Target, an HPr domain-containing protein from Roseburia (possibly one domain of it): MDVMKKVNVLLNSPEKVGKFIQILQKFNCNFDLESGRGCVDAKSMIGVMSLNLKKCAQLSIHADDAEAGKIIQNIQDYVVE

Starting design, an 89-residue minibinder: NNMSKEEILFKMAKRLLKFIKSIVGVEEGSFGENLKEGEDPEEIFENFLEEFQQLLEKMTDKQMERVEKSLEKFMKLFLKIMEKKKKKQ

Folding the sequences together gives this model.
């Protein structure tokens, strides 16, 4: 059941960064956030802050469809095309 | 009464960058002069982040672990301040 779902997010303000990380930290699955040449643990404050967040980032959600759906619903405000 | 939350955020940013610079071993001279008391909280955070990202390139994993909790505390205070600003809108 190790399914991965990818969604694009935009975290172009410090407030969005903080809230996004706080939401993801409530879930027990793994997340990767990729922007440009960087790829970090999306639950890691230091990791996420190391990325260029003025650009879209791709979130990889390592969870099944049901859990990924819940997570995406919780982060809907940050999701972009 | 004590300091405002914005003033506390400013002092936390300043002290955190000073601490990181000391453990990485870089010059402290110019930090804090870009942060001004009474500045908008978002500007305080963005100025902090700019300096912090440069310092990250010089940090070991162990050094990063030493600052992680303080960084989370700084972020939590920032978010609390921003939440209050949204209520006034």
């Amino acid at each position: 059941m190790d399914v991965m779902k990818k969604v694009n997010v935009l975290l172009n303000s410090p407030e969005k960064v903080g809230k996004f990380i706080q939401i993801l930290q409530k879930f027990n699955c793994n997340f990767d956030l990729e922007s440009g040449r960087g790829c970090v643990d999306a639950k890691s404050m230091i990791g996420v802050m190391s990325l260029n967040l003025k650009k879209c980032a791709q979130l990889s959600i390592h969870a099944d469809d049901a859990e990924a759906g819940k997570i995406i619903q919780n982060i809907q405000d940050y999701v972009v095309e | 009464n004590n300091m405002s939350k914005e003033e506390i955020l400013f002092k936390m940013a300043k002290r955190l960058l000073k601490f990181i610079k000391s453990i990485v071993g870089v010059e402290e001279g110019s930090f804090g002069e870009n942060l001004k008391e009474g500045e908008d909280p978002e500007e305080i955070f963005e100025n902090f982040l700019e300096e912090f990202q440069q310092l990250l390139e010089k940090m070991t994993d162990k050094q990063m672990e030493r600052v992680e909790k303080s960084l989370e505390k700084f972020m939590k205070l920032f978010l609390k301040i921003m939440e209050k600003k949204k209520k006034k809108q």

The site is largely helical. One stretch of the target presents P14, E15, G18, K19 and Q22, and another presents the hydrophobic M45, I46 and M49, with S50 and loop residue L51 alongside. The binder meets it with its second and third helices.

All structures and binding effects here come from computation, not measurement. Edits always name binder residues and are made to the working design, the best so far.

## Trial 1: Position 52

Problem: Binder F52, in helix 2, rests against target M49. What does F52L do?

Solution: Predicted binding is improved, and the edit is kept. L52 still touches M49, while binder V67 reaches target I46 and binder E68 gains hydrogen bonds to target S44 and the M45 backbone. The smaller side chain may let helix 3 settle more favorably.

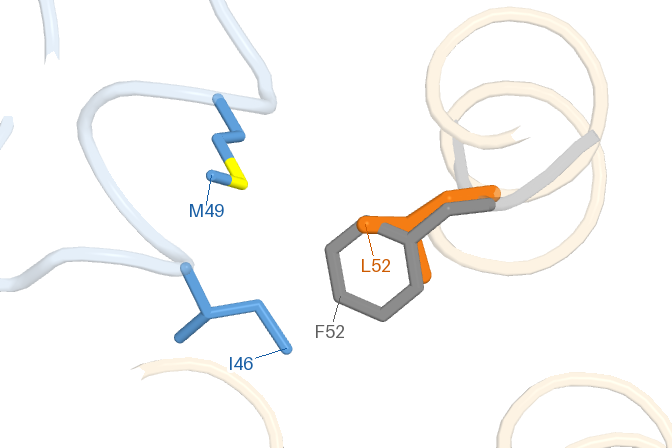
F52L beside target I46 and M49, with the old side chain gray, the new one orange and target residues blue. These views use one predicted model apiece and draw its polar contacts as dashes; the description keeps to bonds found in a majority of the models.

## Trial 2: Positions 45 and 86

Problem: Binder F45 touches target P14 and M49. Binder K86 forms a salt bridge with target E15 but lies near the similarly charged K19. How does F45M+K86R fare?

Solution: Predicted affinity increases, so both edits carry forward. R86 holds the salt bridge without the close approach to K19. Binder M45 touches only P14, which binder L49 now also reaches, while binder E68 and E72 lose some contact around target M45. Reduced repulsion could explain the gain, though neither edit is tested alone.

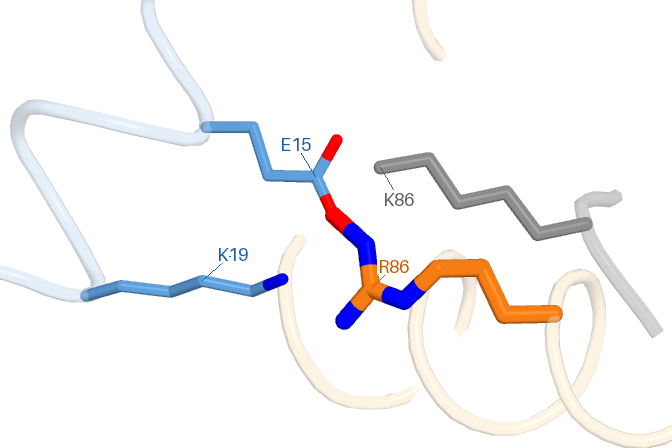
K86R with target E15 and K19.

## Trial 3: Three positions in helix 3

Problem: Binder V67 touches target I46, E68 hydrogen-bonds to target S44 and the M45 backbone, and F78 lies against target P14 and E15. What follows from V67T+E68Q+F78Y?

Solution: The variant is inferior by the score and is dropped. T67 only grazes I46, Q68 exchanges those hydrogen bonds for one to the I46 backbone, and Y78 keeps the same neighbors. Poorer hydrogen bonding and hydrophobic contact are both plausible costs.

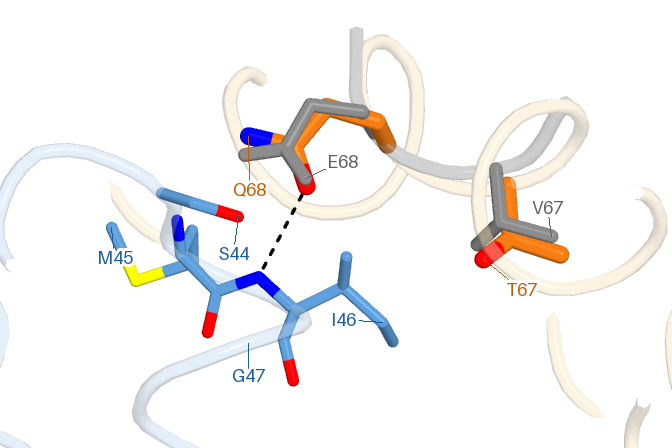
E68Q and V67T with target S44, M45, I46 and G47.

## Trial 4: Positions 68 and 86

Problem: Binder E68 bonds to target S44 and the M45 backbone, and binder R86 pairs with target E15. Can methionines serve instead, in E68M+R86M?

Solution: Predicted binding is greatly reduced, and the pair is discarded. The binder cannot be placed reliably on the target. Methionine offers neither a charge nor a strong hydrogen-bond acceptor, so two polar anchors probably go at once.

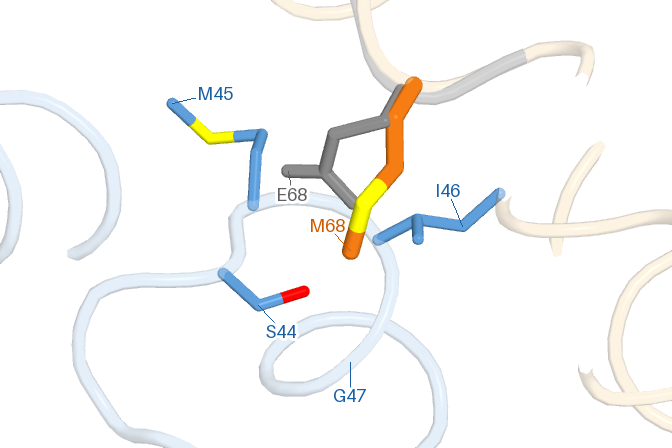
E68M, overlaid on the earlier design's pose, with target S44, M45, I46 and G47.

## Trial 5: Positions 46 and 78

Problem: Binder E46 and F78 both touch target P14, and F78 also meets E15. What happens with E46R+F78M?

Solution: The modelled interface deteriorates sharply, and neither edit stays. R46 hardly reaches P14, M78 keeps both partners, and binder M75 shifts from target G18 toward M49. A flat ring may cover proline better than a flexible chain does, but the charge reversal could also be responsible.

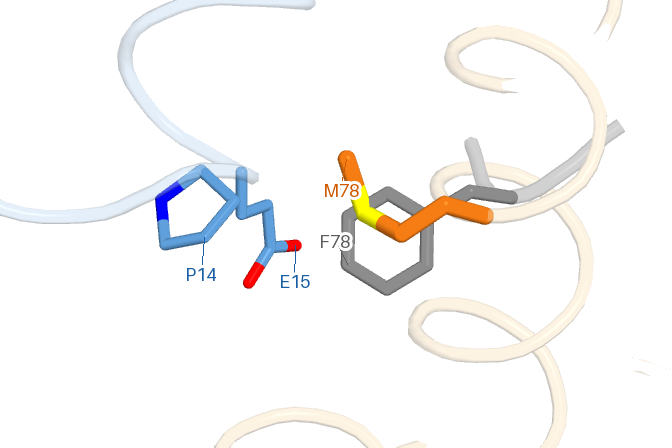
F78M with target P14 and E15.

## Trial 6: Positions 46, 64 and 78

Problem: Binder E46 and F78 flank target P14, while binder M64 touches target I46. What is the effect of E46D+M64I+F78H?

Solution: The set is predicted to weaken binding severely and is rejected. No trustworthy bound arrangement emerges, so contacts cannot explain the result. Histidine is more polar than phenylalanine, and aspartate and isoleucine suit helices less well than the residues they replace. Any of these might matter.

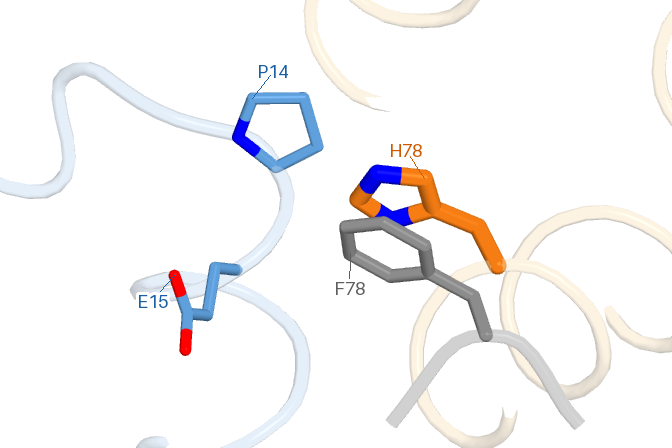
F78H with target P14 and E15.

## Trial 7: Positions 40, 64 and 71

Problem: Binder loop residue D40 has no lasting target contact, M64 touches target I46, and L71 spans target M45, I46 and M49. How does D40S+M64A+L71A compare?

Solution: Predicted affinity decreases, so the working design stands. A71 retains only I46, A64 scarcely reaches it, and S40 stays off the target. Binder E68 and E72 gain contact with target M45, apparently too little to replace the leucine's hydrophobic coverage.

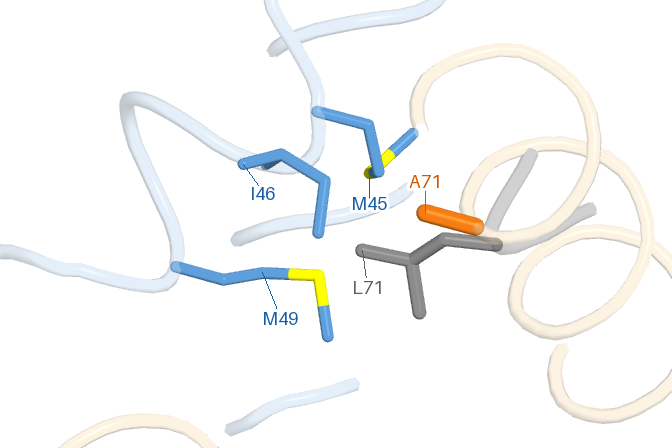
L71A with target M45, I46 and M49.

## Trial 8: Positions 49, 56 and 64

Problem: Binder L49 touches target P14 and M49, L56 touches target I46 and S50, and M64 also meets I46. What comes of L49I+L56Y+M64A?

Solution: This combination is superior by the score, and all three edits join the working design. Each position keeps its partners. Binder L52 and M59 now reach target I46 as V67 leaves it, and binder Q53 gains contact with target S50. A larger residue at 56 and a smaller one at 64 may allow better packing around I46, although no edit can be credited alone. M64A also appears in trial 7, so its value may depend on its neighbors.

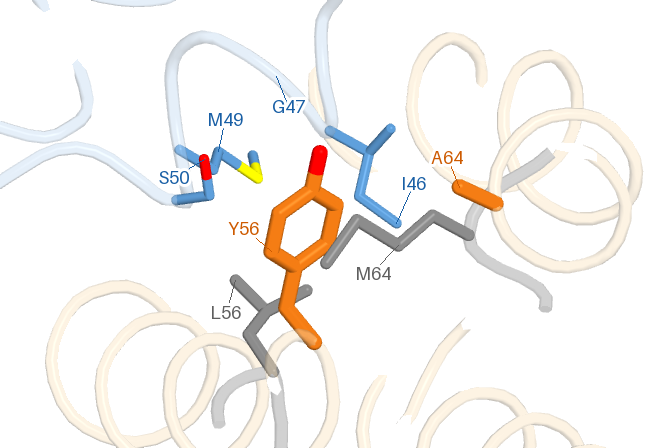
L56Y and M64A with target I46, G47, M49 and S50.

## Trial 9: Positions 28 and 72

Problem: Binder loop residue E28 does not engage the target. Binder E72 hydrogen-bonds to target Q25 and touches M45. What does E28P+E72V do?

Solution: Predicted binding is essentially unchanged, and the pair is not adopted. V72 loses the hydrogen bond but still touches M45, and binder V67 returns to target I46. The bond may be worth little, or its loss may be offset.

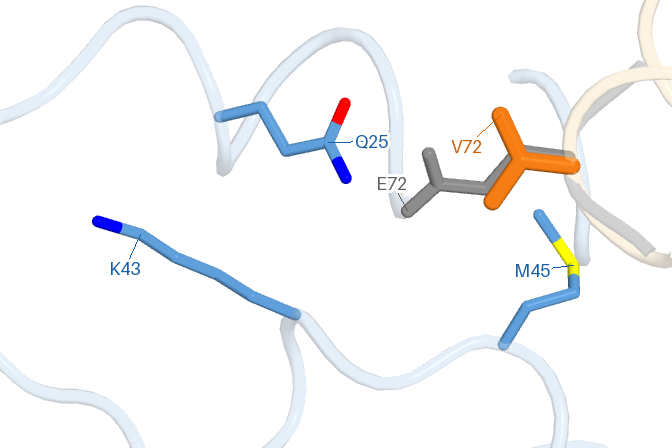
E72V with target Q25, K43 and M45.

## Trial 10: Position 72

Problem: What if E72V is made alone, at the binder residue that meets target Q25 and M45?

Solution: Predicted affinity again holds level, and E72 stays. Valine only brushes M45, while binder V67 touches target I46. The Q25 bond appears dispensable, perhaps because water can satisfy the same polar groups.

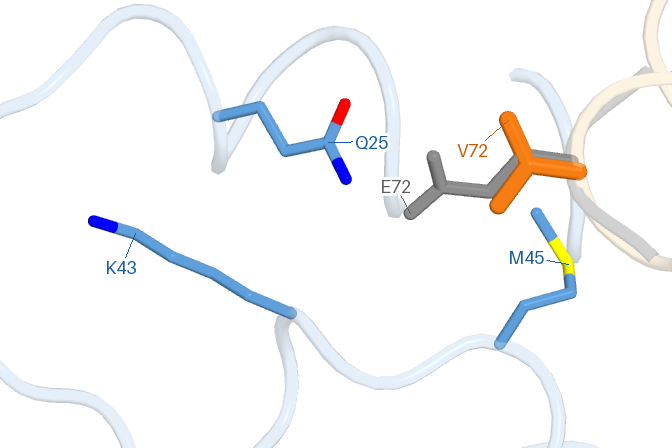
The single edit E72V with target Q25, K43 and M45.

## Trial 11: Position 2

Problem: Binder N2, at the start of the chain, has no regular partner on the target. Does N2L matter?

Solution: The two designs are about equal by the score, so N2 remains. Leucine finds no partner either, which probably leaves its hydrophobic surface unused.

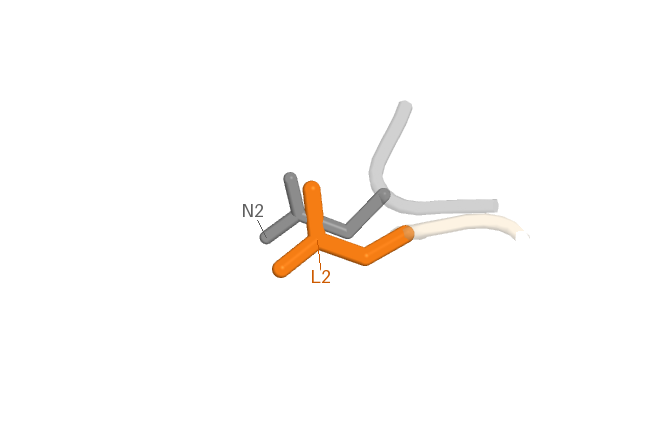
N2L, with no target residue near enough to show.

## Trial 12: Position 59

Problem: Binder M59, in the loop between helices 2 and 3, leans on target I46. How does M59D fare?

Solution: Predicted affinity decreases steeply, and M59 is retained. D59 loses I46, as does binder A64, and binder E72 leaves target M45, though binder L79 gains target K19. This single edit suggests that a short, charged side chain cannot replace the hydrophobic cover over I46.

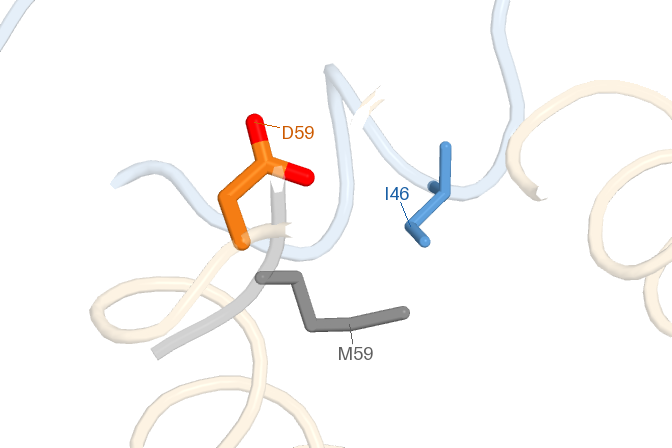
M59D with target I46.

## Trial 13: Positions 8 and 31

Problem: Binder I8, in helix 1, and F31, in a loop, are not part of the interface. What follows from I8Y+F31V?

Solution: The modelled interface is about as good as before, and the edits are set aside. Neither new residue engages the target, which likely explains the result, although binder V67 picks up target I46.

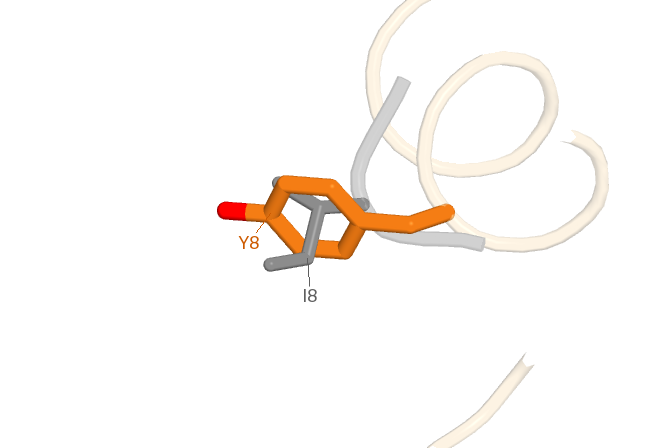
I8Y, with no target residue close enough to draw.

## Trial 14: Positions 68 and 71

Problem: Binder E68 now bonds to target S44 and the backbones of M45 and I46, while binder L71 covers target M45, I46 and M49. What happens with E68M+L71P?

Solution: The variant is far inferior by the score and is discarded. Its position on the target is uncertain. Methionine cannot reproduce the glutamate's hydrogen bonds, and proline probably disrupts helix 3, so either edit could suffice.

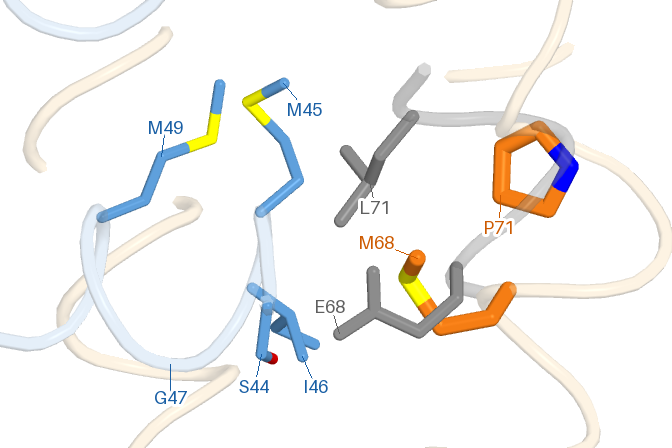
E68M and L71P, overlaid on the earlier design's pose, with target S44, M45, I46, G47 and M49.

## Trial 15: Positions 31, 51 and 72

Problem: Binder F31 and E51 lack persistent target contacts, whereas E72 meets target Q25 and M45. What does F31V+E51V+E72V bring?

Solution: Predicted binding is much the same, and nothing carries forward. V31 and V51 remain off the target, V72 grazes M45, and binder V67 touches target I46. Once more the Q25 bond seems optional.

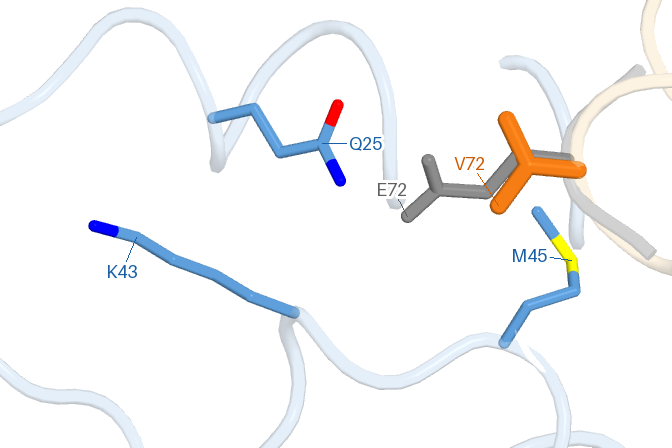
E72V in this variant, with target Q25, K43 and M45.

## Trial 16: Positions 26, 27 and 46

Problem: Binder V26 and E27 lie in a loop outside the interface, and E46 touches target P14. How does V26L+E27D+E46N compare?

Solution: Predicted affinity hardly moves, so the working design stands. N46 keeps P14, while binder L79 loses target Q22. Position 46 seems not to need a negative charge. That casts more suspicion on the F78 edits in trials 5 and 6, without clearing arginine or aspartate at 46.

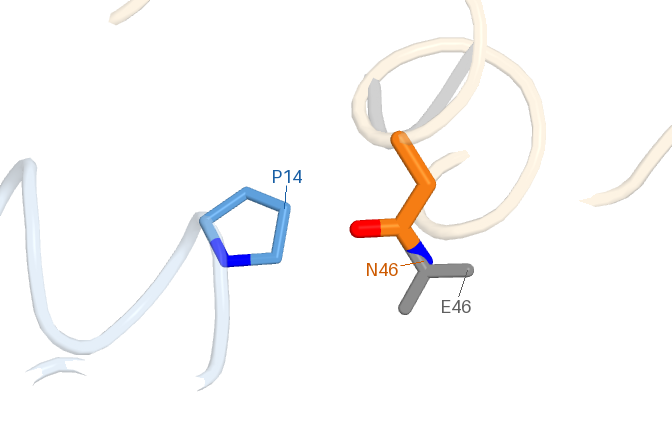
E46N with target P14.

## Trial 17: Positions 33, 69 and 85

Problem: Binder E33, in a loop, and K69 and K85, in helix 3, hold no stable contact with the target. What is the effect of E33D+K69Q+K85A?

Solution: Predicted binding is effectively unchanged, and the edits are left behind. No replacement engages the target, and the two lysine charges appear unnecessary.

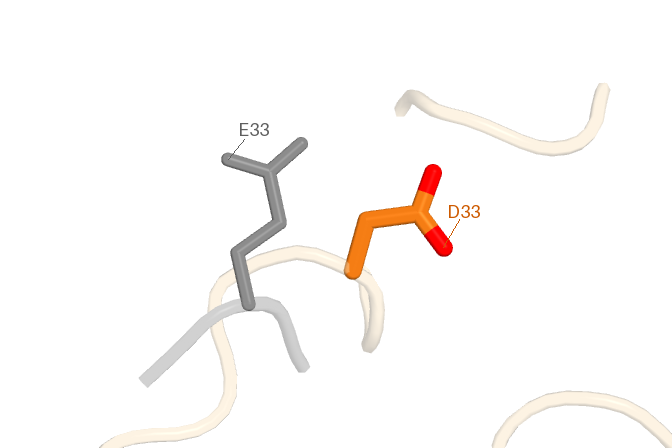
E33D, with no target residue in drawing range.

## Trial 18: Positions 71 and 86

Problem: Binder L71 lies across target M45, I46 and M49, and binder R86 pairs with target E15. What comes of L71Y+R86Y?

Solution: The pair is predicted to weaken binding greatly and is rejected. Y71 loses M49, and Y86 gives up the salt bridge. Binder M59 and A64 leave target I46, although binder V67 gains it and Y56 reaches target G47. The bulky ring at 71 may disturb the packing, but its cost cannot be separated from that of the lost charge.

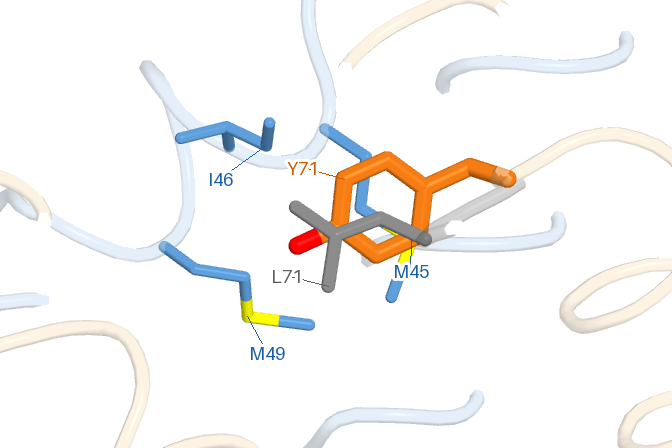
L71Y with target M45, I46 and M49.

## Trial 19: Positions 72 and 75

Problem: Binder E72 meets target Q25 and M45, and binder M75 lies against target G18 and M45. What does E72R+M75L do?

Solution: The modelled interface deteriorates markedly, and neither edit is kept. R72 keeps M45 but loses the Q25 bond, L75 adds target M49, and binder V67 touches target I46. These contacts explain little, since valine at 72 also loses that bond. Arginine might be repelled by target K43, or branched leucine might fit poorly against G18.

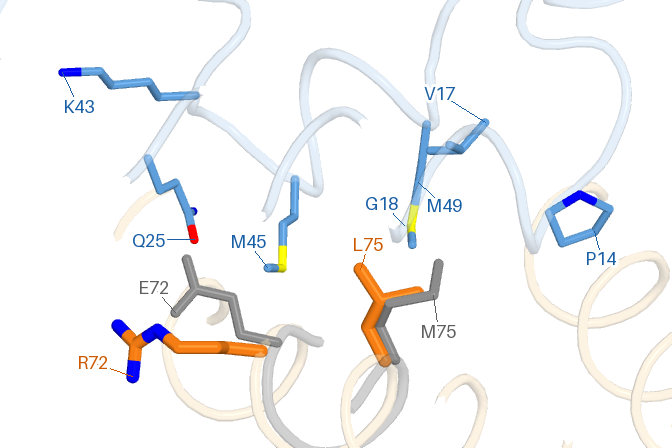
M75L and E72R with target residues including G18, Q25, K43, M45 and M49.

## What this target wants

The best design comes from trial 8 and carries F45M+L49I+F52L+L56Y+M64A+K86R. It is far superior to the start by the score, and its interface is modelled with confidence.

Final design: NNMSKEEILFKMAKRLLKFIKSIVGVEEGSFGENLKEGEDPEEIMENFIEELQQLYEKMTDKQAERVEKSLEKFMKLFLKIMEKKRKKQ

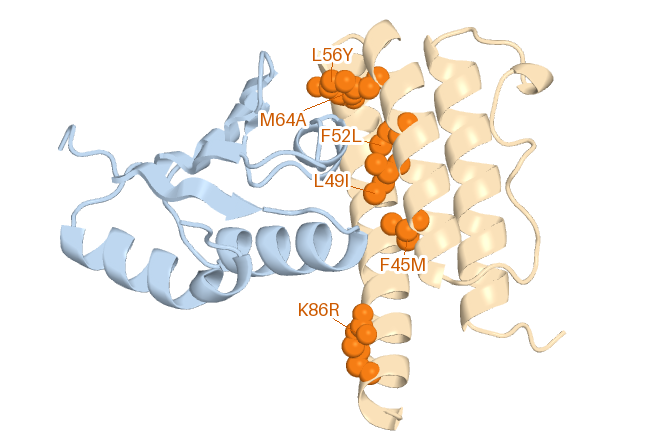
The final complex, with the target pale blue, the binder pale orange and side chains that differ from the start as orange spheres.

The predictions favor close hydrophobic packing over target M45, I46 and M49, supplied by binder I49, L52, Y56, M59, A64, L71 and M75. Single edits support leucine over phenylalanine at 52 and methionine over aspartate at 59. Around target P14, they favor keeping binder F78, accompanied by M45 and I49.

Polar anchors complete the interface. Binder E68 accepts hydrogen bonds from target S44 and the adjoining backbone, and binder R86 supplies a positive partner for target E15. Binder Q53 bonds to the backbone of target M49 and L51, though it is never varied. Binder position 72 tolerates valine and 46 tolerates asparagine, while the edits confined to positions outside the interface make little difference.

The predictions argue most directly against aspartate at binder position 59. They also discourage replacing E68, L71 or F78, removing the charge at 86, and combining E72R with M75L, although those warnings all rest on edits made together.